# Side-chain swaps in a minibinder against an MqsA family antitoxin

The target is an MqsA family antitoxin from a type II toxin-antitoxin system of Rhodobacterales: MTRSQERAANATCTCAICGHEGAKITMVDHEFDFKNGNKMHVLSASVPVVECDQCEEAYFAEGAEEIKHEAVCDFLGRLTPRAIVELRGKLNMSQAQLAKHTGIGIASIKRWEAGLVIQNAALDKQLRALEPRTEANPQRVWNPTFRTTISASAHERARNFSLRPNSNRQLEAA

The starting design is a helical minibinder of 77 residues: GPSMRELMRELGLTPEAFARYGVSADSVHLFMERVMREQRNAPEAAVRERIERYAARRGLPPEMAAAMFEAFLRLRQ

Backbone model:
Amino acid sequence: MTRSQERAANATCTCAICGHEGAKITMVDHEFDFKNGNKMHVLSASVPVVECDQCEEAYFAEGAEEIKHEAVCDFLGRLTPRAIVELRGKLNMSQAQLAKHTGIGIASIKRWEAGLVIQNAALDKQLRALEPRTEANPQRVWNPTFRTTISASAHERARNFSLRPNSNRQLEAA
Amino acid sequence: GPSMRELMRELGLTPEAFARYGVSADSVHLFMERVMREQRNAPEAAVRERIERYAARRGLPPEMAAAMFEAFLRLRQ
């Protein structure tokens, strides 16, 4: 967890929706879709969420998108943005120096470290080959939960599903 | 068993459907996960009222509120 993620957990804040100053930041297990080519995956990660008791809104807190990006990196077996920054630091290189050393465009390195796009497998392997020989790459302690849903037709059925008549009758009666 | 996200999708509560009303599907999903966490065993009328209040505040039509409530009922099982 980053410093931002640690601070977001177990904290209060001002609700961005209604201005209530006692909104709570809670770590919740959140499921989200990740499309990899023609396959749809459902991933789960523990992310910080703002929950307001006054207006009942919920929205992602600072650090949530970073955690989701890292979960996708882990699912694909790719270096996370932090891991790339750390690697570059071990090599004592700026982004420009890493780009020059590898032949990789600096814009790509910037996008990877910002969590805007994940490097392909070949480029990821190239980066990993630069890792200084270390005593160990300590096993990272995190527990992202992965659940793979392989069904484009199930996704399409859900997208086009109409409300059943019984549900509509309840709405009309109300 | 199915997740809240899967049940909502089956009931037509897709990102595209919410986008028509300027509403993020992620926001609604976070709200529904909160309702399940806090009110799994609460009286159905109270849950329905909370969902209808949320939907009205967000400008979602009553049929979407009904589908959200149906997803809650199915997942609670």
């Amino acid at each position: 967890m980053t410093r931002s993620q640690e601070r977001a957990a177990n904290a209060t804040c001002t609700c961005a929706i209604c201005g209530h100053e006692g909104a709570k930041i809670t770590m919740v297990d959140h499921e989200f879709d990740f499309k990899n080519g023609n396959k749809m995956h459902v991933l789960s990660a523990s992310v910080p969420v703002v929950e307001c008791d006054q207006c009942e809104e919920a929205y992602f807190a600072e650090g949530a998108e970073e955690i989701k990006h890292e979960a996708v990196c882990d699912f694909l077996g790719r270096l996370t943005p932090r891991a790339i920054v750390e690697l570059r630091g071990k090599l004592n290189m700026s982004q420009a120096q890493l780009a020059k050393h590898t032949g990789i465009g600096i814009a790509s390195i910037k996008r990877w470290e910002a969590g805007l796009v994940i490097q392909n497998a070949a480029l990821d392997k190239q980066l990993r080959a630069l890792e200084p020989r270390t005593e160990a790459n300590p096993q990272r302690v995190w527990n992202p939960t992965f659940r793979t849903t392989i069904s484009a037709s199930a996704h399409e059925r859900a997208r086009n599903f109409s409300l059943r008549p019984n549900s509509n009758r309840q709405l009309e009666a109300a | 068993g199915p997740s809240m996200r899967e049940l909502m999708r089956e009931l037509g509560l897709t990102p595209e459907a919410f986008a028509r009303y300027g509403v993020s599907a992620d926001s609604v999903h976070l709200f529904m996960e909160r309702v399940m966490r806090e009110q799994r065993n609460a009286p159905e009328a109270a849950v329905r009222e909370r969902i209808e209040r949320y939907a009205a505040r967000r400008g979602l039509p009553p049929e979407m509120a009904a589908a959200m409530f149906e997803a809650f009922l199915r997942l609670r099982q």

The site lies mostly on strands of the target. It includes a largely nonpolar patch (Val49, Ala58, Tyr59 and Phe60), an acidic stretch (Glu51, Asp53, Glu56 and Glu57), and a strand carrying His30, Glu31 and Asp33. The binder faces it with its first, third and fourth helices.

All structures and binding effects here come from computation, not from measurement. Each variant is made from the best design so far, called the reference, and compared with it. Every swap is in the binder.

## Glu63→Asp

Should I expect Glu63→Asp to boost binding? No, expect about the same binding as the starting design. Position 63 lies in the binder's fifth helix, where neither glutamate nor the shorter aspartate keeps a steady contact with the target. The pose shifts, but the starting design remains the reference.

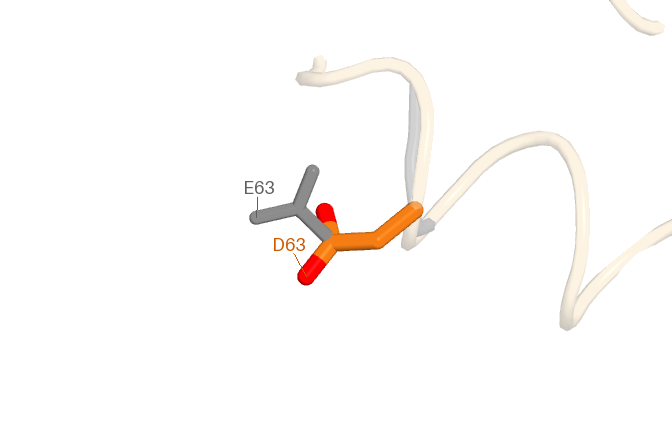
Glu63→Asp is shown with the old side chain in gray and the new one in orange; target residues, blue in these close-ups, are too distant to appear here. The close-ups each come from a single predicted structure, whose polar contacts are dashed; the text follows the consensus of the predictions, so the two can differ.

## Glu63→Phe

Does Glu63→Phe do anything to binding at all? Not really, it is predicted to be neutral. Replacing an acid with an aromatic ring is a much bigger chemical change, and the pose moves, yet phenylalanine finds no lasting partner on the target either. Position 63 seems too far from the interface to matter much, and the swap is dropped.

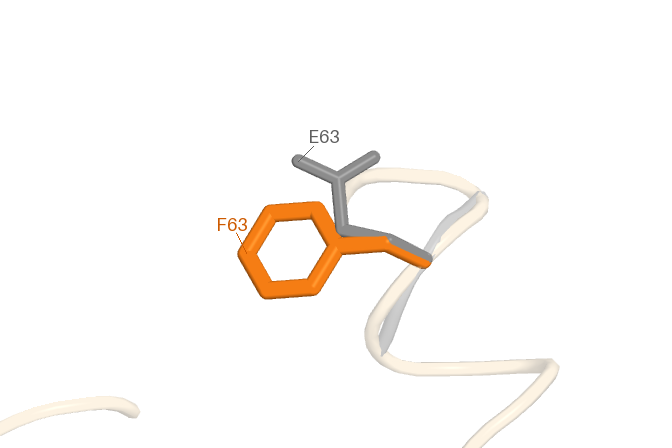
Glu63→Phe is shown with no target residue near enough to draw.

## Leu11→Val

Does Leu11→Val impair binding to the target? No, predicted binding is left intact. Neither leucine nor the smaller, branched valine makes a steady target contact from this spot in the first helix. The binder shifts and its Arg5 comes to rest against target Glu31, without evident benefit, so the reference stays the same.

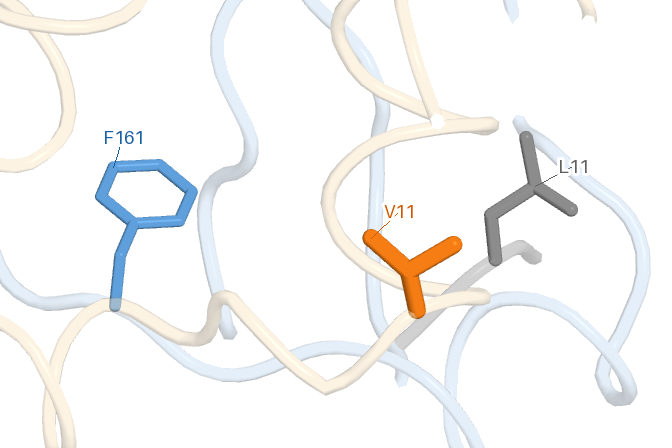
Leu11→Val is shown with target Phe161.

## Ala46→Pro

Is the Ala46→Pro variant worth synthesizing if my goal is tighter binding? Yes, it is predicted to bind better. Position 46, in the fourth helix, has no consistent contact with the target before or after, so its contacts do not explain the gain. Proline restricts the backbone and the pose does shift, so the effect may come through how the helix is positioned. This variant becomes the reference.

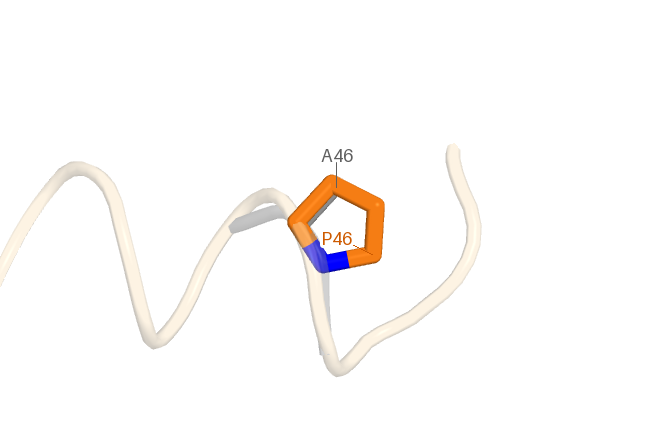
Ala46→Pro is shown with no target residue within drawing distance.

## Ser3→Thr and Arg34→Glu

Do Ser3→Thr and Arg34→Glu together strengthen or weaken the complex? They are predicted to weaken it greatly. In the reference, Ser3 sits in a binder loop and only grazes target Glu31, Val42 and Arg147. Arg34, in the binder's third helix, lies against target Glu51, forms salt bridges with Glu51 and Asp53, and hydrogen bonds to the backbone of Cys52.

The variant cannot be placed reliably on the target. Reversing a charge beside two acids is the likelier cause, although this pair alone cannot separate the swaps. Neither is kept.

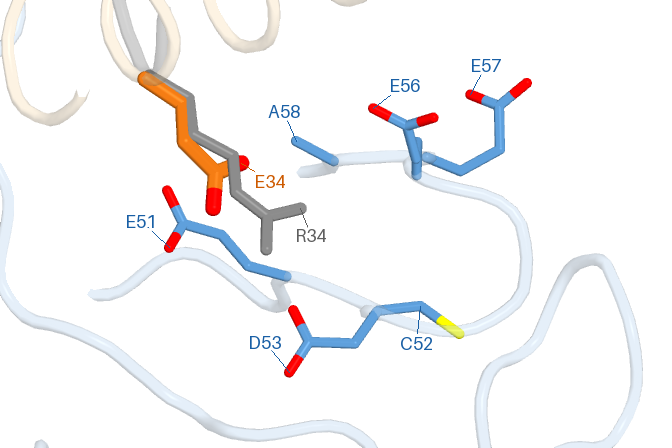
Arg34→Glu is shown with target Glu51, Cys52, Asp53, Glu56, Glu57 and Ala58.

## Leu30→Asn

Should I expect Leu30→Asn to boost binding? No, expect a steep decline. From the binder's third helix, Leu30 nestles among target His30, Val49, Ala58, Tyr59 and Phe60. With asparagine there, no dependable binding pose emerges. The two side chains are similar in size, but an amide is costly to bury without hydrogen-bond partners, so this patch probably needs a nonpolar group. Leucine stays.

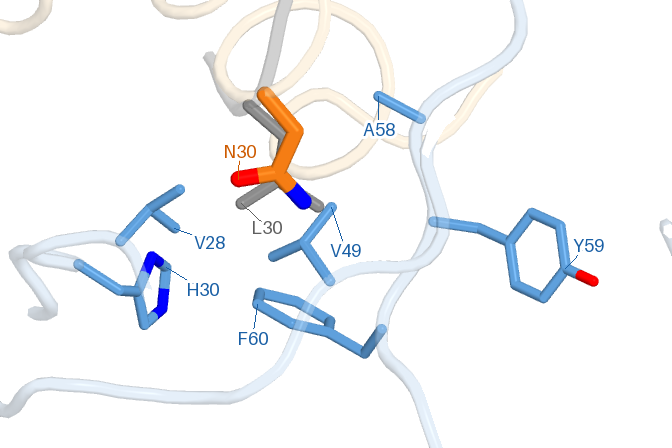
Leu30→Asn is shown with target Val28, His30, Val49, Ala58, Tyr59 and Phe60.

## Arg34→Glu

Does Arg34→Glu by itself do anything to binding at all? Yes, it sharply weakens predicted binding. Arginine pairs with target Glu51 and Asp53 and donates a hydrogen bond to the Cys52 backbone. Glutamate would presumably be repelled by those acids, and the variant has no trustworthy pose. This swap is therefore enough to cause a large loss without Ser3→Thr, whose own effect remains unknown. The reference keeps Arg34.

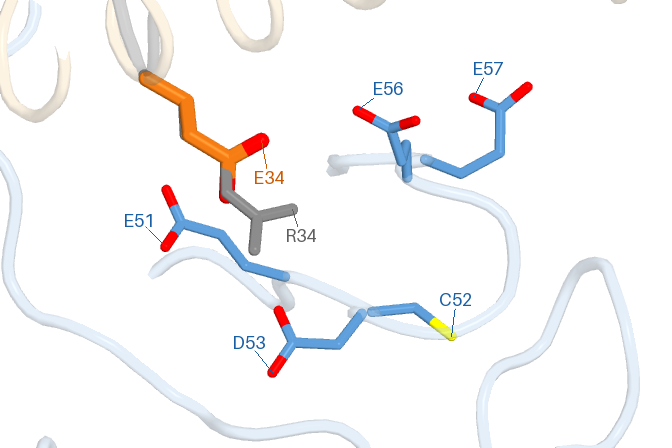
Arg34→Glu is shown with target Glu51, Cys52, Asp53, Glu56 and Glu57.

## Arg37→Met

Does Arg37→Met impair binding to the target? No, computed binding is about the same. In the third helix, Arg37 touches target Val28 and forms a salt bridge with Glu51, whereas the uncharged methionine holds no steady contact.

The pose shifts and other contacts are traded. Binder Leu30 and Glu33 lose touch with target His30, and binder Arg34 loses its salt bridge to target Glu51. In exchange, Arg34 reaches target Ala58 and the backbone of Glu57, while binder Asp26 gains a salt bridge with target Lys68. These gains may offset the losses. The swap is not carried forward.

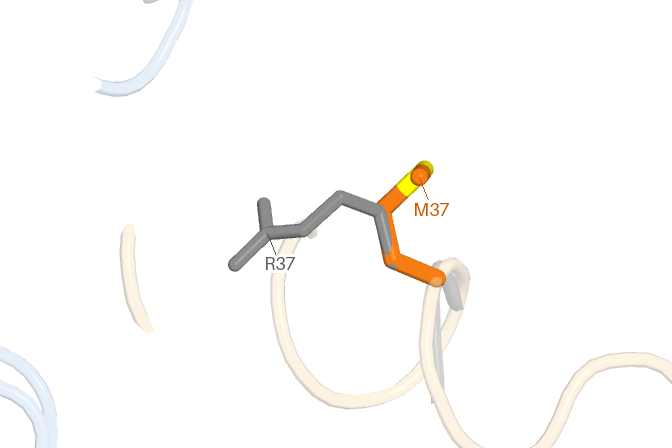
Arg37→Met is shown with no target residue close enough to include.

## His29→Gln and Ala45→Pro

Is the variant with His29→Gln and Ala45→Pro worth synthesizing for tighter binding? Yes, the predicted improvement makes it likely worth it. In the reference, His29 of the third helix has no stable target contact. Glutamine, with its flexible amide, lies against target His30 and hydrogen bonds to the backbone of Glu31. Binder Glu6 also picks up a contact with target Arg164.

Position 45, in the fourth helix, makes no steady contact as either alanine or proline. The new hydrogen bond is a plausible source of the gain, but proline could act indirectly, so neither swap earns the credit alone. Both enter the new reference.

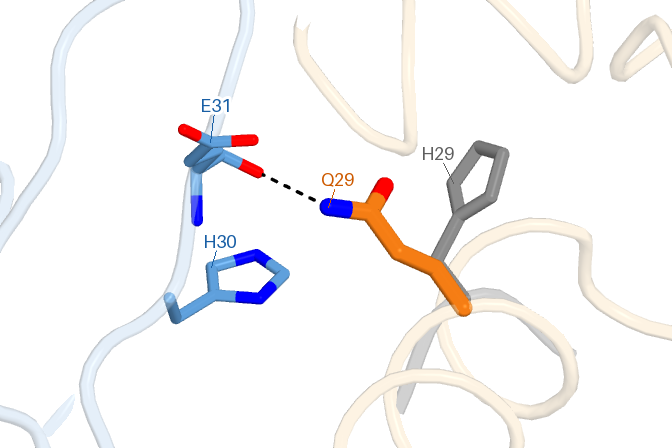
His29→Gln is shown with target His30 and Glu31.

## Gln29→Lys

Does Gln29→Lys strengthen or weaken the complex? It weakens the modelled complex. Lysine only brushes target His30 and Glu31, giving up glutamine's hydrogen bond to the backbone. As the pose shifts, binder Leu30 and Glu33 lose their contacts with target His30, and binder Glu6 parts from target Arg164. A positive charge might look attractive near Glu31, but a neutral amide appears to fit this strand better. Gln29 is retained.

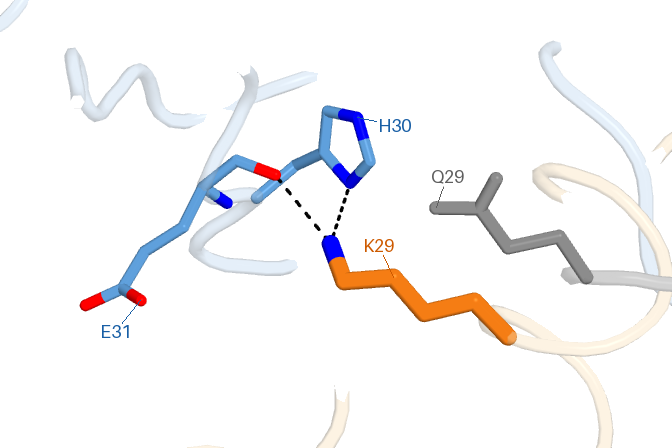
Gln29→Lys is shown with target His30 and Glu31.

## Tyr54→Asp and Arg58→Gln

Should I expect Tyr54→Asp with Arg58→Gln to boost binding? No, expect a large decline. Both positions are in the binder's fourth helix. Tyr54 makes glancing contact with target Glu56 and Glu57, while Arg58 lies along Glu57 and forms a salt bridge with it.

The variant yields no reliable pose. Adding an acid and removing a positive charge probably makes this helix a poor match for the acidic stretch, though each swap's share is unknown. The reference is unchanged.

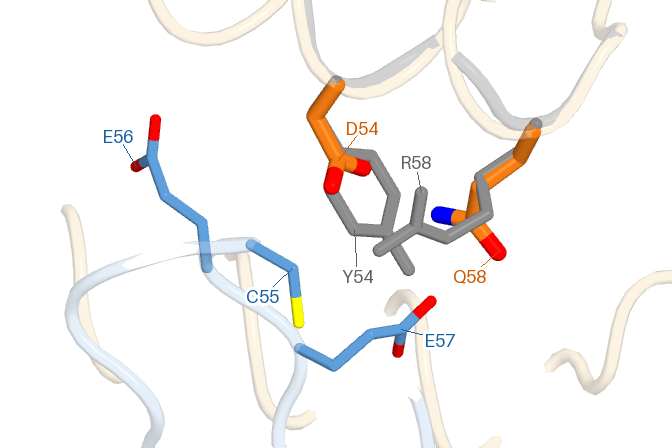
Tyr54→Asp and Arg58→Gln are shown with target Cys55, Glu56 and Glu57.

## Arg5→Pro

Does Arg5→Pro do anything to binding at all? Yes, it is predicted to strengthen it. Arg5, early in the first helix, rests against target Asp33 in the reference, though without the salt bridge it has in the starting design. Proline sits against target Glu31 instead, the pose shifts, and binder Glu6 loses its contact with target Arg164.

Proline is often tolerated in the first turn of a helix, and its compact ring may let this end of the binder fit the strand more closely. This variant becomes the reference.

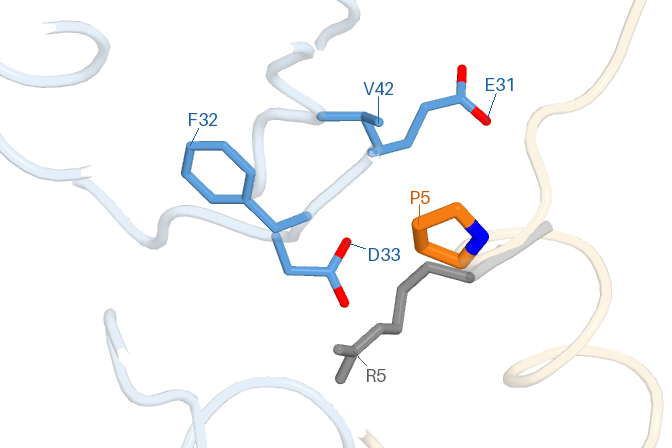
Arg5→Pro is shown with target Glu31, Phe32, Asp33 and Val42.

## Pro2→Arg

Does Pro2→Arg impair binding to the target? No, binding is expected to stay about level. Position 2 lies in the loop at the binder's amino terminus, and neither residue engages the target steadily. The added charge apparently has no partner, and the swap is left out.

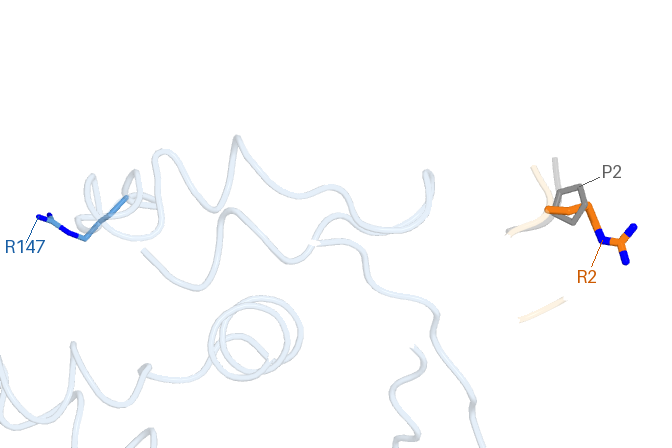
Pro2→Arg is shown with target Arg147.

## Arg50→Lys and Arg58→Asp

Is the variant with Arg50→Lys and Arg58→Asp worth synthesizing for tighter binding? No, it is predicted to bind far worse. In the reference, these fourth-helix arginines form salt bridges with target Glu56 and Glu57, respectively. After the swaps, the binder's placement is uncertain.

Lysine preserves the charge at position 50, whereas aspartate reverses it at position 58, making the latter the stronger suspect. Both variants that replace Arg58 fare badly, but each carries a second swap, so its importance remains an inference. Both arginines stay.

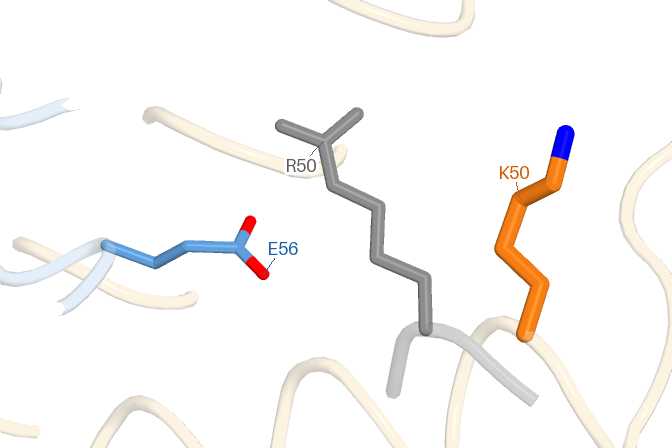
Arg50→Lys is shown with target Glu56.

## Arg34→Asn

Does Arg34→Asn strengthen or weaken the complex? It is predicted to weaken it. The short, neutral asparagine only skims target Glu51 and Ala58, losing arginine's salt bridges to Glu51 and Asp53 and its hydrogen bond to the Cys52 backbone. The pose shifts, and binder Phe31 comes away from target Glu56.

The loss is milder than with glutamate, albeit against a different reference. This fits the idea that removing the attraction hurts and adding repulsion hurts more. Arg34 is kept.

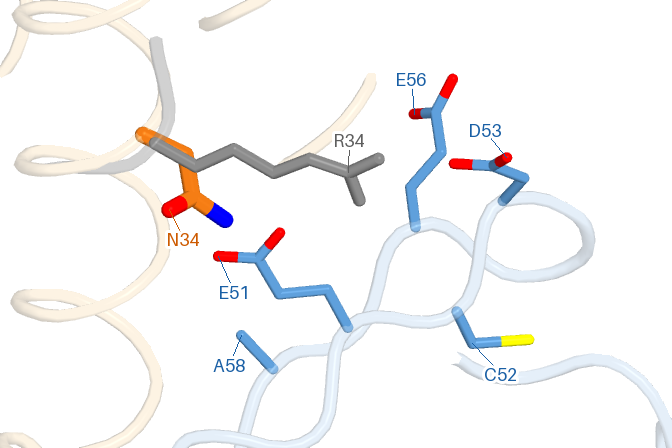
Arg34→Asn is shown with target Glu51, Cys52, Asp53, Glu56 and Ala58.

## The resulting design

The best design overall carries Arg5→Pro, His29→Gln, Ala45→Pro and Ala46→Pro. It is predicted to bind far better than the starting design, and its interface is modelled with confidence.

Its sequence is: GPSMPELMRELGLTPEAFARYGVSADSVQLFMERVMREQRNAPEPPVRERIERYAARRGLPPEMAAAMFEAFLRLRQ

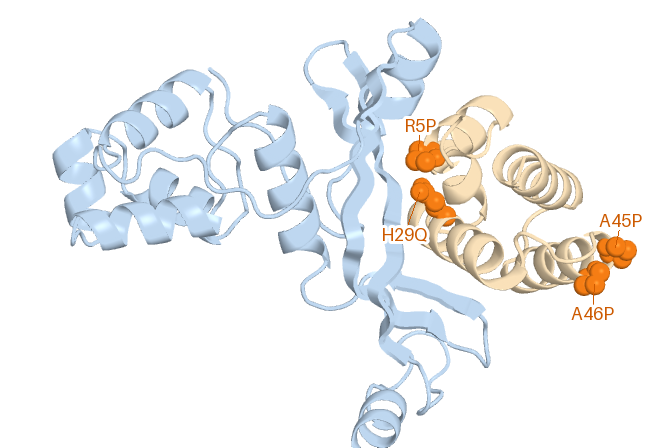
The whole final complex is shown with the target in pale blue, the binder in pale orange, and side chains that differ from the start as orange spheres.

## What this target wants from a binder

The predictions favor two anchors on the binder's third helix: a nonpolar leucine at position 30 for the patch around target Val49 and Phe60, and a long, positive arginine at position 34 for target Glu51 and Asp53. On the fourth helix, they favor keeping the arginines at positions 50 and 58, which face target Glu56 and Glu57, although neither is tested alone. Binder Arg37 appears replaceable despite its salt bridge.

Along the strand bearing target His30 and Glu31, the predictions prefer neutral side chains, with glutamine over lysine at binder position 29 and proline over arginine at position 5. Away from the interface, they favor proline at position 46, while proline at 45 is supported only together with Gln29. The swaps tried at positions 2, 11 and 63 make little difference.

For tighter predicted binding, avoid a polar residue such as asparagine at position 30, loss of the positive charge at position 34, and new acids facing the target's acidic stretch.